# Nanobody design review: PspA/IM30 family protein

The target is a bacterial PspA/IM30 family protein, possibly a single domain of it: MSDLDKMRKKVRKLQLRAAIAKMALQDLVEGLPGKWADIQEVAEKTQAVNAELDVAKRELASMKNLG

The starting nanobody, numbered sequentially along the chain: QVQLVETGGGLVQPGGSLRLSCTASGFTFSDHDMYWVRQAPGKGLEWLSEIDYDNGDTSYADSVKGRFTISRDNAKNTLYLQMNSLQPDDTAVYFCAKLKSDDPESGDVNAYWGQGTQVTVSS

Modelled complex:
Amino acid sequence: MSDLDKMRKKVRKLQLRAAIAKMALQDLVEGLPGKWADIQEVAEKTQAVNAELDVAKRELASMKNLG
Amino acid sequence: QVQLVETGGGLVQPGGSLRLSCTASGFTFSDHDMYWVRQAPGKGLEWLSEIDYDNGDTSYADSVKGRFTISRDNAKNTLYLQMNSLQPDDTAVYFCAKLKSDDPESGDVNAYWGQGTQVTVSS
Repeated sequence: MSDLDKMRKKVRKLQLRAAIAKMALQDLVEGLPGKWADIQEVAEKTQAVNAELDVAKRELASMKNLG
Repeated sequence: QVQLVETGGGLVQPGGSLRLSCTASGFTFSDHDMYWVRQAPGKGLEWLSEIDYDNGDTSYADSVKGRFTISRDNAKNTLYLQMNSLQPDDTAVYFCAKLKSDDPESGDVNAYWGQGTQVTVSS
């Protein structure tokens, strides 16, 4: 398996985890004000996975440009 | 159109086992990574496991490692989850999933989910 293919798989794994975090954030919004105490935890988890996804996407783009 | 249908849920006692199935249609099953997620009552979706389309590599959430096994049968367009040593905390609706976009450069963070199958672990 090429380094490029490994990176594509890493991005796909992070995309799914980000999709799950997005759903959790949407569920939180629909549960307000009752779920107000969950805001910090849900936001931190959402930020963490999207930051990781962003780094992986930038790395993949760099690898494609260098060939 | 993409369809994912989960079956195999039910009521089981603590320590028991169940095997879930996910039958897929509307896409080339063998070309896609597949995932299991669950949603416990009053909670959000939790990622559990994934299986790669090309080499069959698997990964698991820490909460299910050593107890759950993901597998696939590409000839039957079916994804499986073998669940052993079930505990009350495993009570949830279980969904199989795939990403809506196969292109990792797309930036898309959307997925298809099935209707789910209920697993209840209770004495």

All structures and effects on binding here are computed predictions, not laboratory measurements.

## Mutant 1

Changing Glu105 to Tyr, Ser106 to His and Asp108 to Ser in the binder's CDR3 seems to do nothing for predicted binding. Tyr105 still lies against target Leu60 and Lys64, but trades salt bridges to Arg8 and Lys64 for a hydrogen bond to Arg8. His106 finds no stable partner, and Ser108 loses the backbone hydrogen bond to target Gln15. The starting design remains the reference.

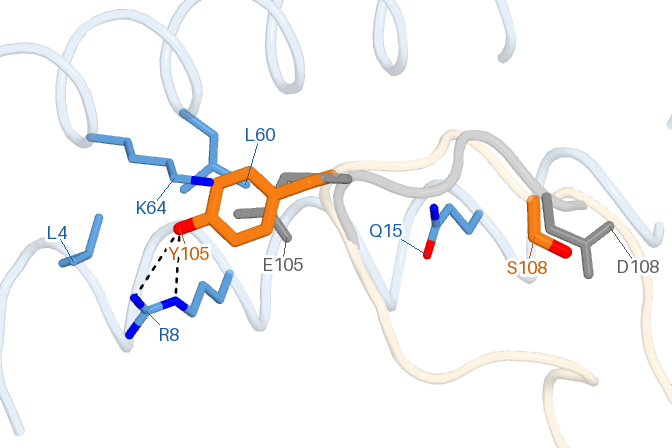
Glu105 to Tyr and Asp108 to Ser, with old side chains gray, new ones orange, and target residues including Arg8, Gln15 and Lys64 blue. These views use one predicted model apiece and draw its polar contacts as dashes; the text follows the consensus of the predictions, so the two can differ.

## Mutant 2

The computed verdict on Gly107 to Met and Val109 to Ile in CDR3 is essentially unchanged binding. Ile109 keeps valine's contact with target Ala18 and reaches Lys22, while Met107 only grazes target Lys57. Binder Ser106 gains backbone hydrogen bonds, but Glu105 loses its salt bridge to target Arg8, so the effects may cancel. Neither replacement is kept.

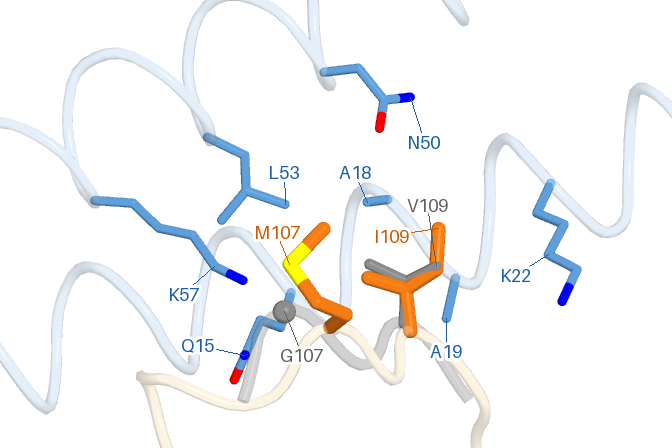
Val109 to Ile and Gly107 to Met near target Ala18, Lys22 and Lys57.

## Mutant 3

Applied to this binder, Thr28 to Ile in CDR1 and Ser106 to Val in CDR3 are predicted to benefit binding. Where Ser106 only brushes target Gln15, Val106 makes a backbone hydrogen bond to target Lys57, and binder Ser101 gains one to Gln15. The branched valine may settle the loop. Position 28 has no lasting contact either way, though its effect is not separated out. This mutant becomes the reference.

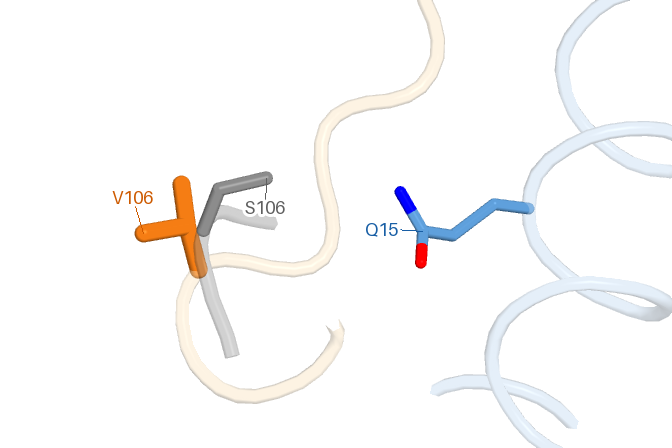
Ser106 to Val beside target Gln15.

## Mutant 4

The mutant with Pro104 to Leu, Gly107 to Gln and Asp108 to Asn is classed as lowering predicted affinity. Leu104 keeps proline's contacts with target Arg8, Val11 and Leu60 and adds Arg12, while Gln107 finds no partner. Asn108 hydrogen-bonds to target Lys22, but binder positions 101 and 108 lose their backbone bonds to target Gln15. Removing both a proline and a glycine may disturb the shape of CDR3.

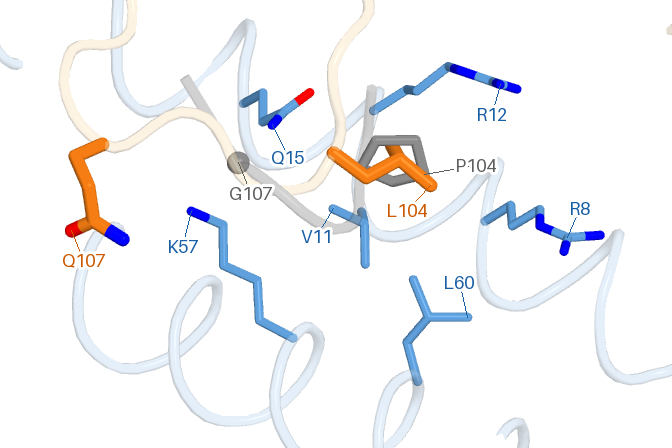
Pro104 to Leu and Gly107 to Gln near target Arg8, Val11, Arg12 and Gln15.

## Mutant 5

Changing Pro104 to Gln and Asp108 to Tyr seems to hurt modelled binding. Polar Gln104 leaves the target patch around Val11, which plausibly prefers a nonpolar partner. Tyr108 rests on target Met23 instead of bonding to Gln15. The binder shifts, gaining framework contacts but losing the salt bridge from its Asp33 to target Arg12.

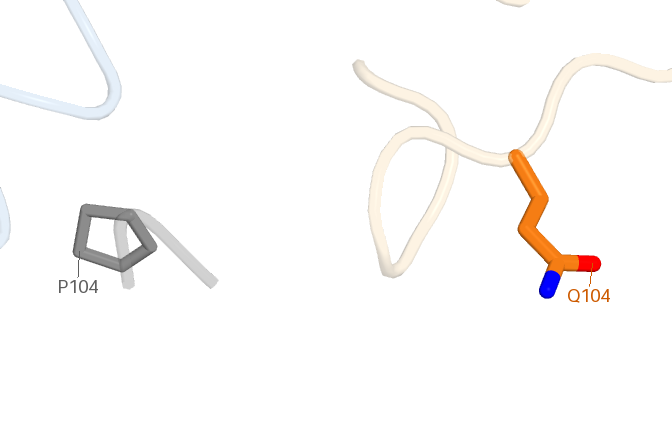
Pro104 to Gln, with the old binder superimposed on the new pose.

## Mutant 6

The predicted verdict on Glu105 to Val and Val109 to His is reduced binding. Uncharged Val105 cannot keep the salt bridge to target Lys64. His109 adds target Leu53 to the existing Ala18 contact, but CDR3 loses backbone hydrogen bonds to target Gln15 and Lys57. The added packing apparently fails to cover these polar losses.

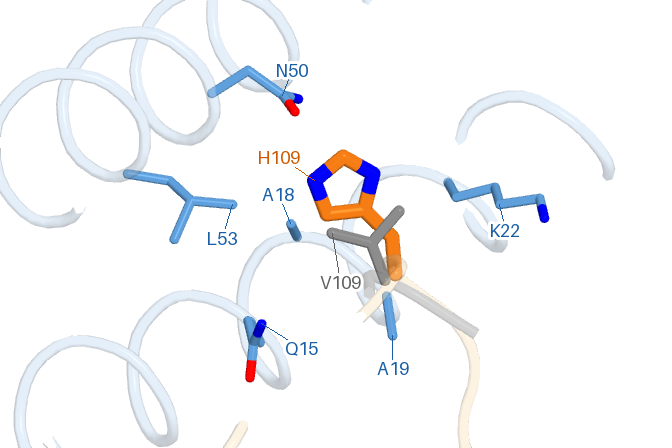
Val109 to His near target Ala18, Lys22 and Leu53.

## Mutant 7

Applied together, Asp33 to Gln, Glu105 to Val and Val109 to Tyr are predicted to be detrimental to binding. In CDR1, Gln33 reduces a salt bridge with target Arg12 to a hydrogen bond, while Val105 again gives up the bridge to target Lys64. Tyr109 extends from target Ala18 to Lys22, Asn50 and Leu53, yet removing acids that face a basic surface probably costs more.

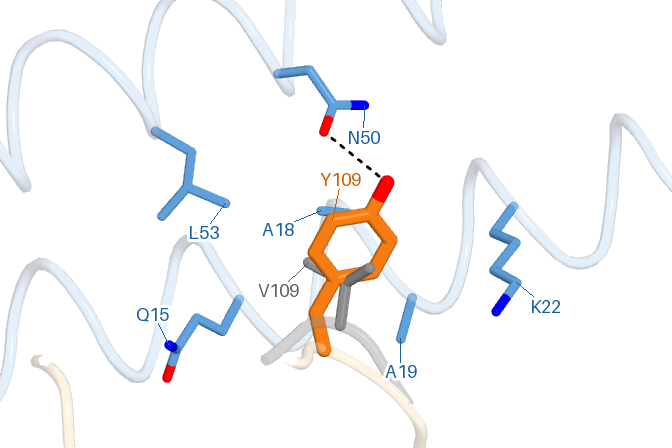
Val109 to Tyr near target Ala18, Lys22, Asn50 and Leu53.

## Mutant 8

Pro104 to Trp with Val109 to Met is classed as affinity-reducing in the prediction. Trp104 covers the same target residues as proline and adds a backbone hydrogen bond to target Gln15, while Met109 moves from target Ala18 to Gln15. Binder Ser101 and Val106 lose their backbone bonds to the target, suggesting that the loop distorts to fit the added bulk.

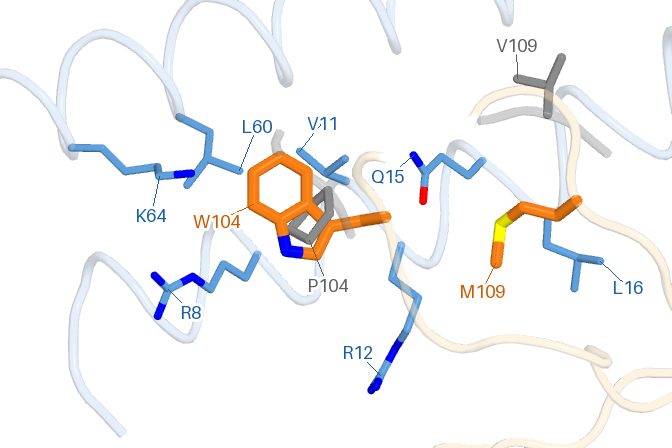
Pro104 to Trp and Val109 to Met near target Arg8, Val11, Gln15 and Leu60.

## Mutant 9

The change of Tyr35 to Arg and Glu105 to Asp seems to hurt predicted binding. Arg35 in CDR1 still lies on target Leu16, and Asp105 still pairs with target Lys64, so these contacts explain little. A new positive charge may suit the basic helix poorly. Elsewhere, binder Leu99 loses its packing with target Arg12, and Val106 its bond to target Lys57.

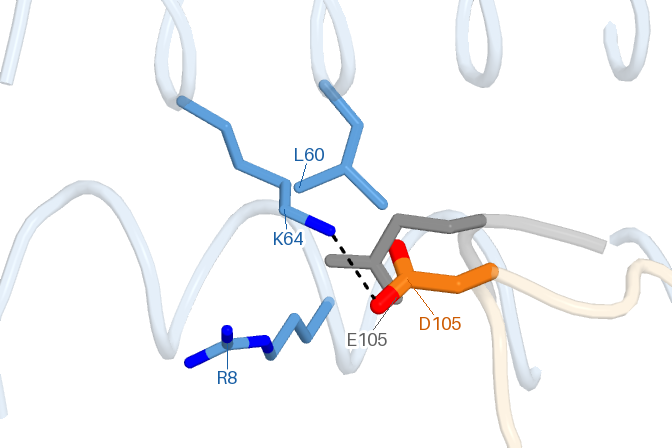
Glu105 to Asp near target Arg8, Leu60 and Lys64.

## Mutant 10

The modelled verdict on Ile28 to Thr, Ser101 to Asp and Val106 to Ser is roughly unchanged binding. Asp101 preserves the backbone hydrogen bond to target Gln15, while Ser106 loses the one to target Lys57. This undoes mutant 3 at no clear cost, perhaps because the new acid compensates near a basic surface. Mutant 3 is still the reference.

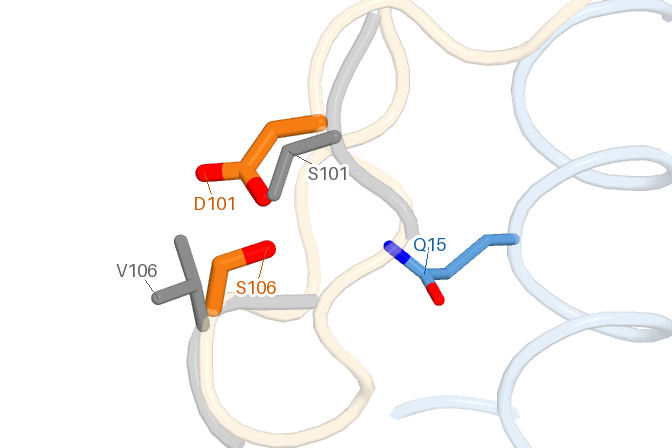
Ser101 to Asp and Val106 to Ser beside target Gln15.

## Mutant 11

Applied to CDR3, Lys100 to Pro and Ala111 to Leu are predicted to benefit binding greatly. Ala111 only skims target Ala19, whereas the longer Leu111 reaches the target's hydrophobic Leu16 and Ile20. Position 100 has no stable contact before or after, but proline may stiffen the loop and does remove a positive charge, so either replacement could contribute.

The binder settles into a shifted pose. Its Asp33 switches from target Arg12 to Lys9, and its framework Gly42 and Lys43 engage target Lys35 and Asp38. This mutant becomes the reference.

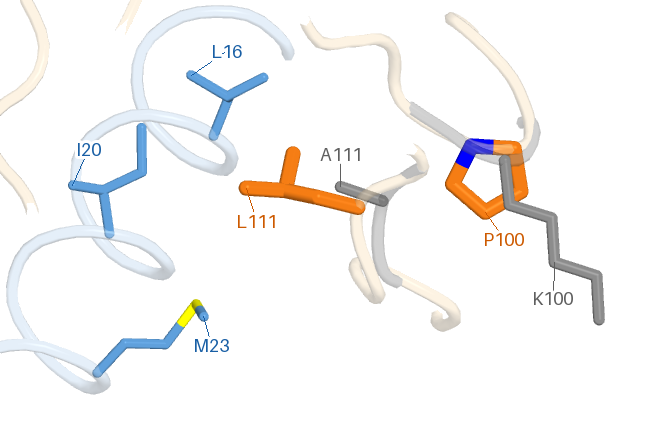
Ala111 to Leu and Lys100 to Pro with target Leu16, Ile20 and Met23, the old binder superimposed on the new pose.

## Mutant 12

Pro104 to Trp with Glu105 to Gln is classed as sharply lowering predicted affinity. In the reference, Pro104 nestles against target Arg8, Val11 and Arg12 and makes a backbone hydrogen bond to Gln15. Trp104 rests only against Gln15, perhaps because it is too large for the site. Neutral Gln105 loses the salt bridge to target Lys64.

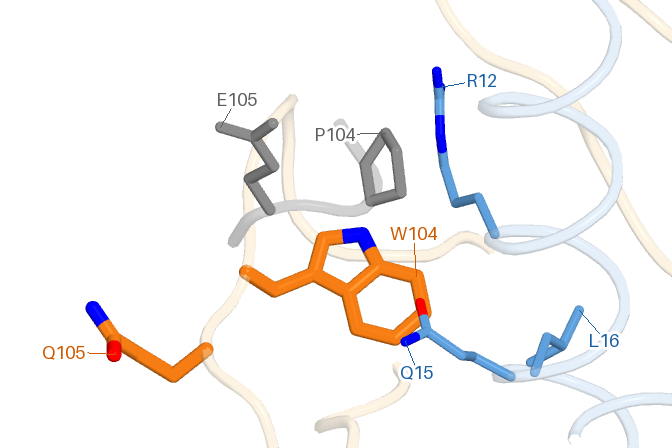
Pro104 to Trp and Glu105 to Gln with target Arg12, Gln15 and Leu16, the old binder overlaid on the new pose.

## Mutant 13

Changing Asp103 to Glu and Pro104 to Gln seems to hurt computed binding severely. Asp103 has a salt bridge to target Arg8 and a backbone hydrogen bond to Arg12, and Pro104 packs alongside. Neither new residue holds on to the target, and binder Ser101, Glu105 and Val106 lose their bonds too. Since charge is conserved, loop geometry is the likelier cause.

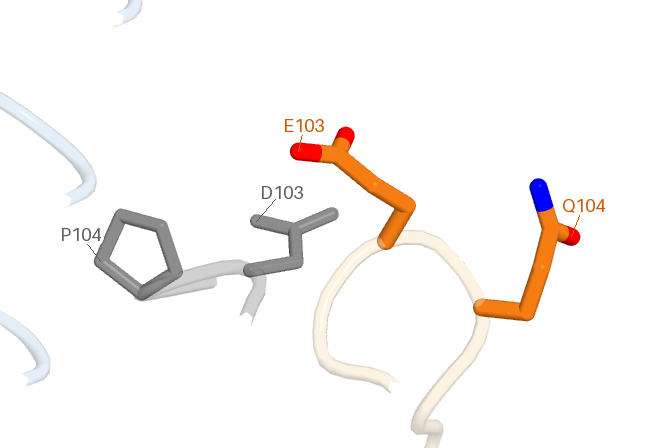
Pro104 to Gln and Asp103 to Glu, with the old binder overlaid on the new pose.

## Mutant 14

The predicted verdict on Ser101 to Asp, Val106 to Ser and Leu111 to Ala is greatly reduced binding. Positions 101 and 106 both lose backbone hydrogen bonds to target Arg12, and short Ala111 gives up leucine's packing against target Leu16 and Ile20. Binder Pro100 gains a backbone bond to Arg12, apparently too little to offset damage to both polar and hydrophobic contacts.

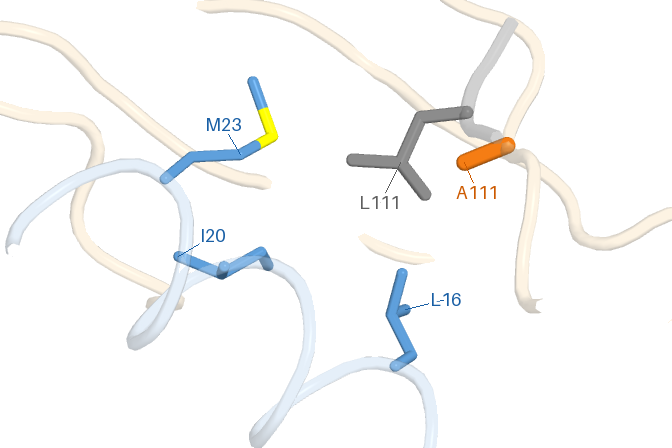
Leu111 to Ala near target Leu16, Ile20 and Met23.

## Mutant 15

Applied to this binder, Asp52 to Lys in CDR2 and Leu99 to Asn in CDR3 are predicted to be highly detrimental to binding. The mutant cannot be placed reliably on the target, so only the old contacts offer clues. Asp52 pairs with target Lys9 and Lys13, which a lysine would probably repel. Leu99 lies against target Arg12 and Leu16, where asparagine offers less nonpolar surface.

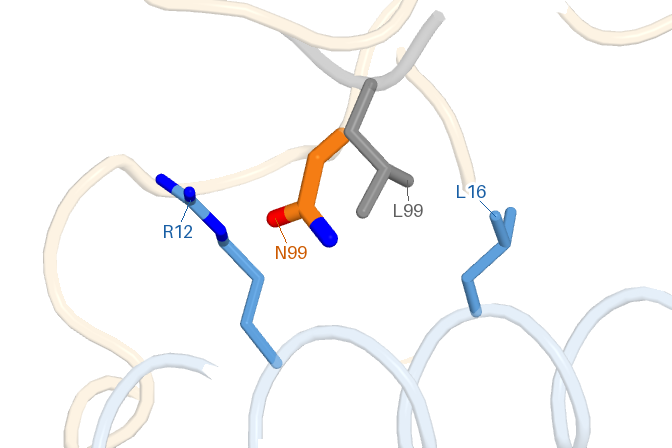
Leu99 to Asn with target Arg12 and Leu16.

## Mutant 16

The mutant with Asn55 to Ser, Val106 to Ser and Leu111 to Ala is classed as reducing modelled affinity. Position 55 in CDR2 loses only a glancing contact with target Met1. Ser106 again drops the backbone bond to target Arg12, and Ala111 the packing against target Leu16 and Ile20. Both reversions also occur in mutant 14, which supports keeping Val106 and Leu111 without separating their effects.

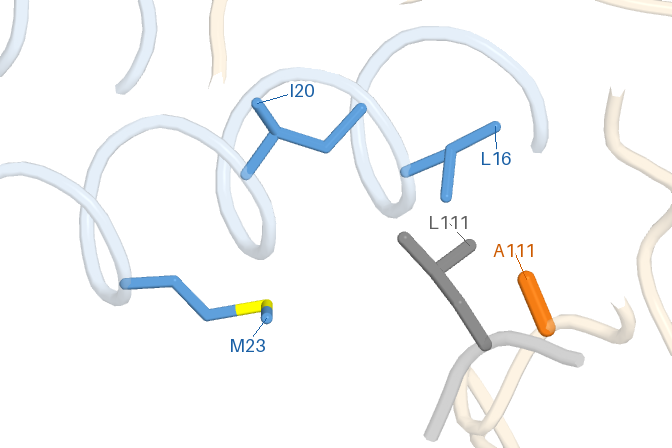
Leu111 to Ala facing target Leu16, Ile20 and Met23.

## Mutant 17

Changing Ser101 to Trp, Asp103 to Trp and Val106 to Tyr seems to hurt predicted binding badly. All three positions lose their backbone hydrogen bonds to target Arg12. Only Trp103 still lies against it, without aspartate's salt bridge to target Arg8, and binder Pro104 leaves its patch. The large rings probably prevent the loop from closing around Arg12. Mutant 11 remains the reference.

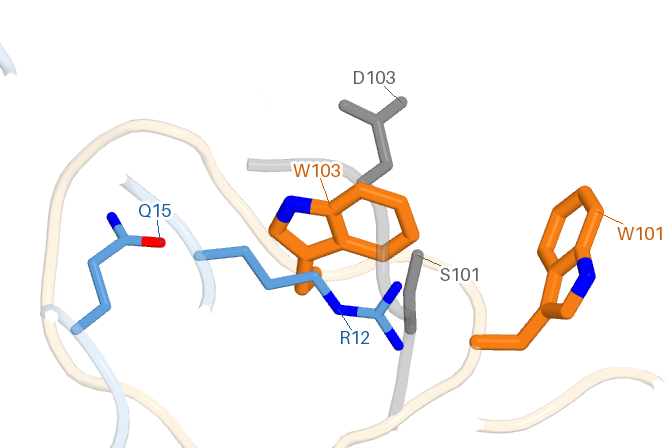
Asp103 to Trp and Ser101 to Trp with target Arg12 and Gln15, the old binder superimposed on the new pose.

## Mutant 18

The computed verdict on Asp31 to Lys in CDR1, Gly56 to Ser in CDR2 and Asn110 to Ser in CDR3 is improved binding. None of these positions holds a stable target contact before or after, and binder Asp52 and Asp54 lose interactions with target Lys9. The contacts do not explain the gain. All three replacements are kept.

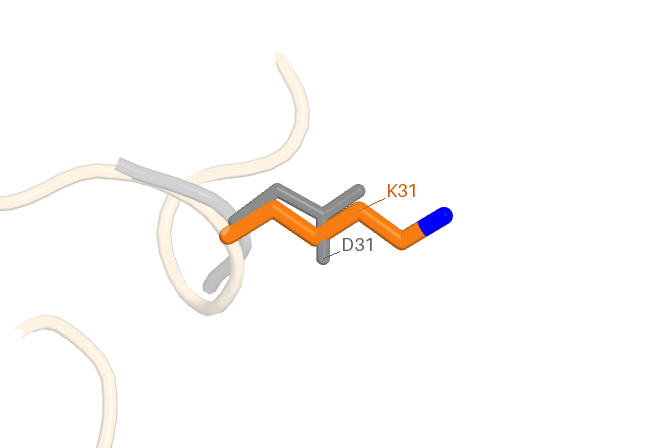
Asp31 to Lys, with no target residue near enough to be drawn.

## The best design

Mutant 18 is the best overall and is predicted to bind far better than the start, with a confidently modelled interface. It carries Thr28 to Ile, Asp31 to Lys, Gly56 to Ser, Lys100 to Pro, Ser106 to Val, Asn110 to Ser and Ala111 to Leu.

Its sequence: QVQLVETGGGLVQPGGSLRLSCTASGFIFSKHDMYWVRQAPGKGLEWLSEIDYDNSDTSYADSVKGRFTISRDNAKNTLYLQMNSLQPDDTAVYFCAKLPSDDPEVGDVSLYWGQGTQVTVSS

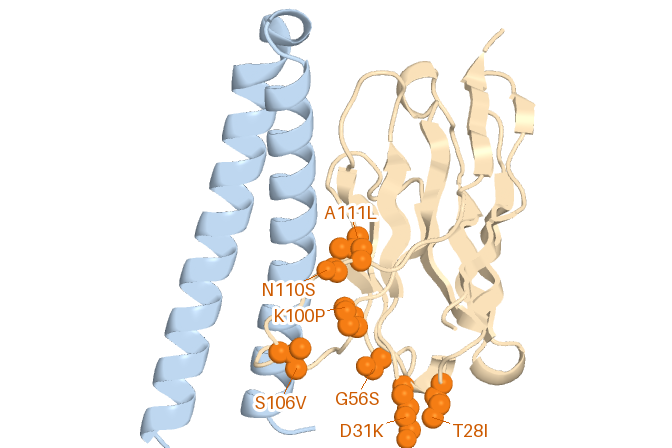
The final complex, with the target pale blue, the binder pale orange and side chains that differ from the start as orange spheres.

## What this target wants from a binder

The predictions favor acids opposite the target's lysines: binder Asp33, Asp52 and Glu105 pair with target Lys9, Lys13 and Lys64, respectively. They also favor nonpolar and aromatic cover along the helical strip of target Leu16, Ala19, Ile20 and Met23. Binder Tyr35, Leu99, Val109 and Leu111 supply it, together with framework Val37, Leu45, Trp47 and Trp113.

In CDR3, they favor compact residues that let the loop surround target Arg12. Binder Ser101, Asp103, Val106 and Asp108 make backbone hydrogen bonds to it, while Pro104 sits against target Arg8, Val11 and Arg12.

The predictions argue against replacing binder Pro104, crowding that loop with aromatics, placing positive charge at binder positions 35 or 52, making Leu99 polar or shortening Leu111. Each of these warnings rests on mutants with several replacements, so the cost of any one alone remains an inference.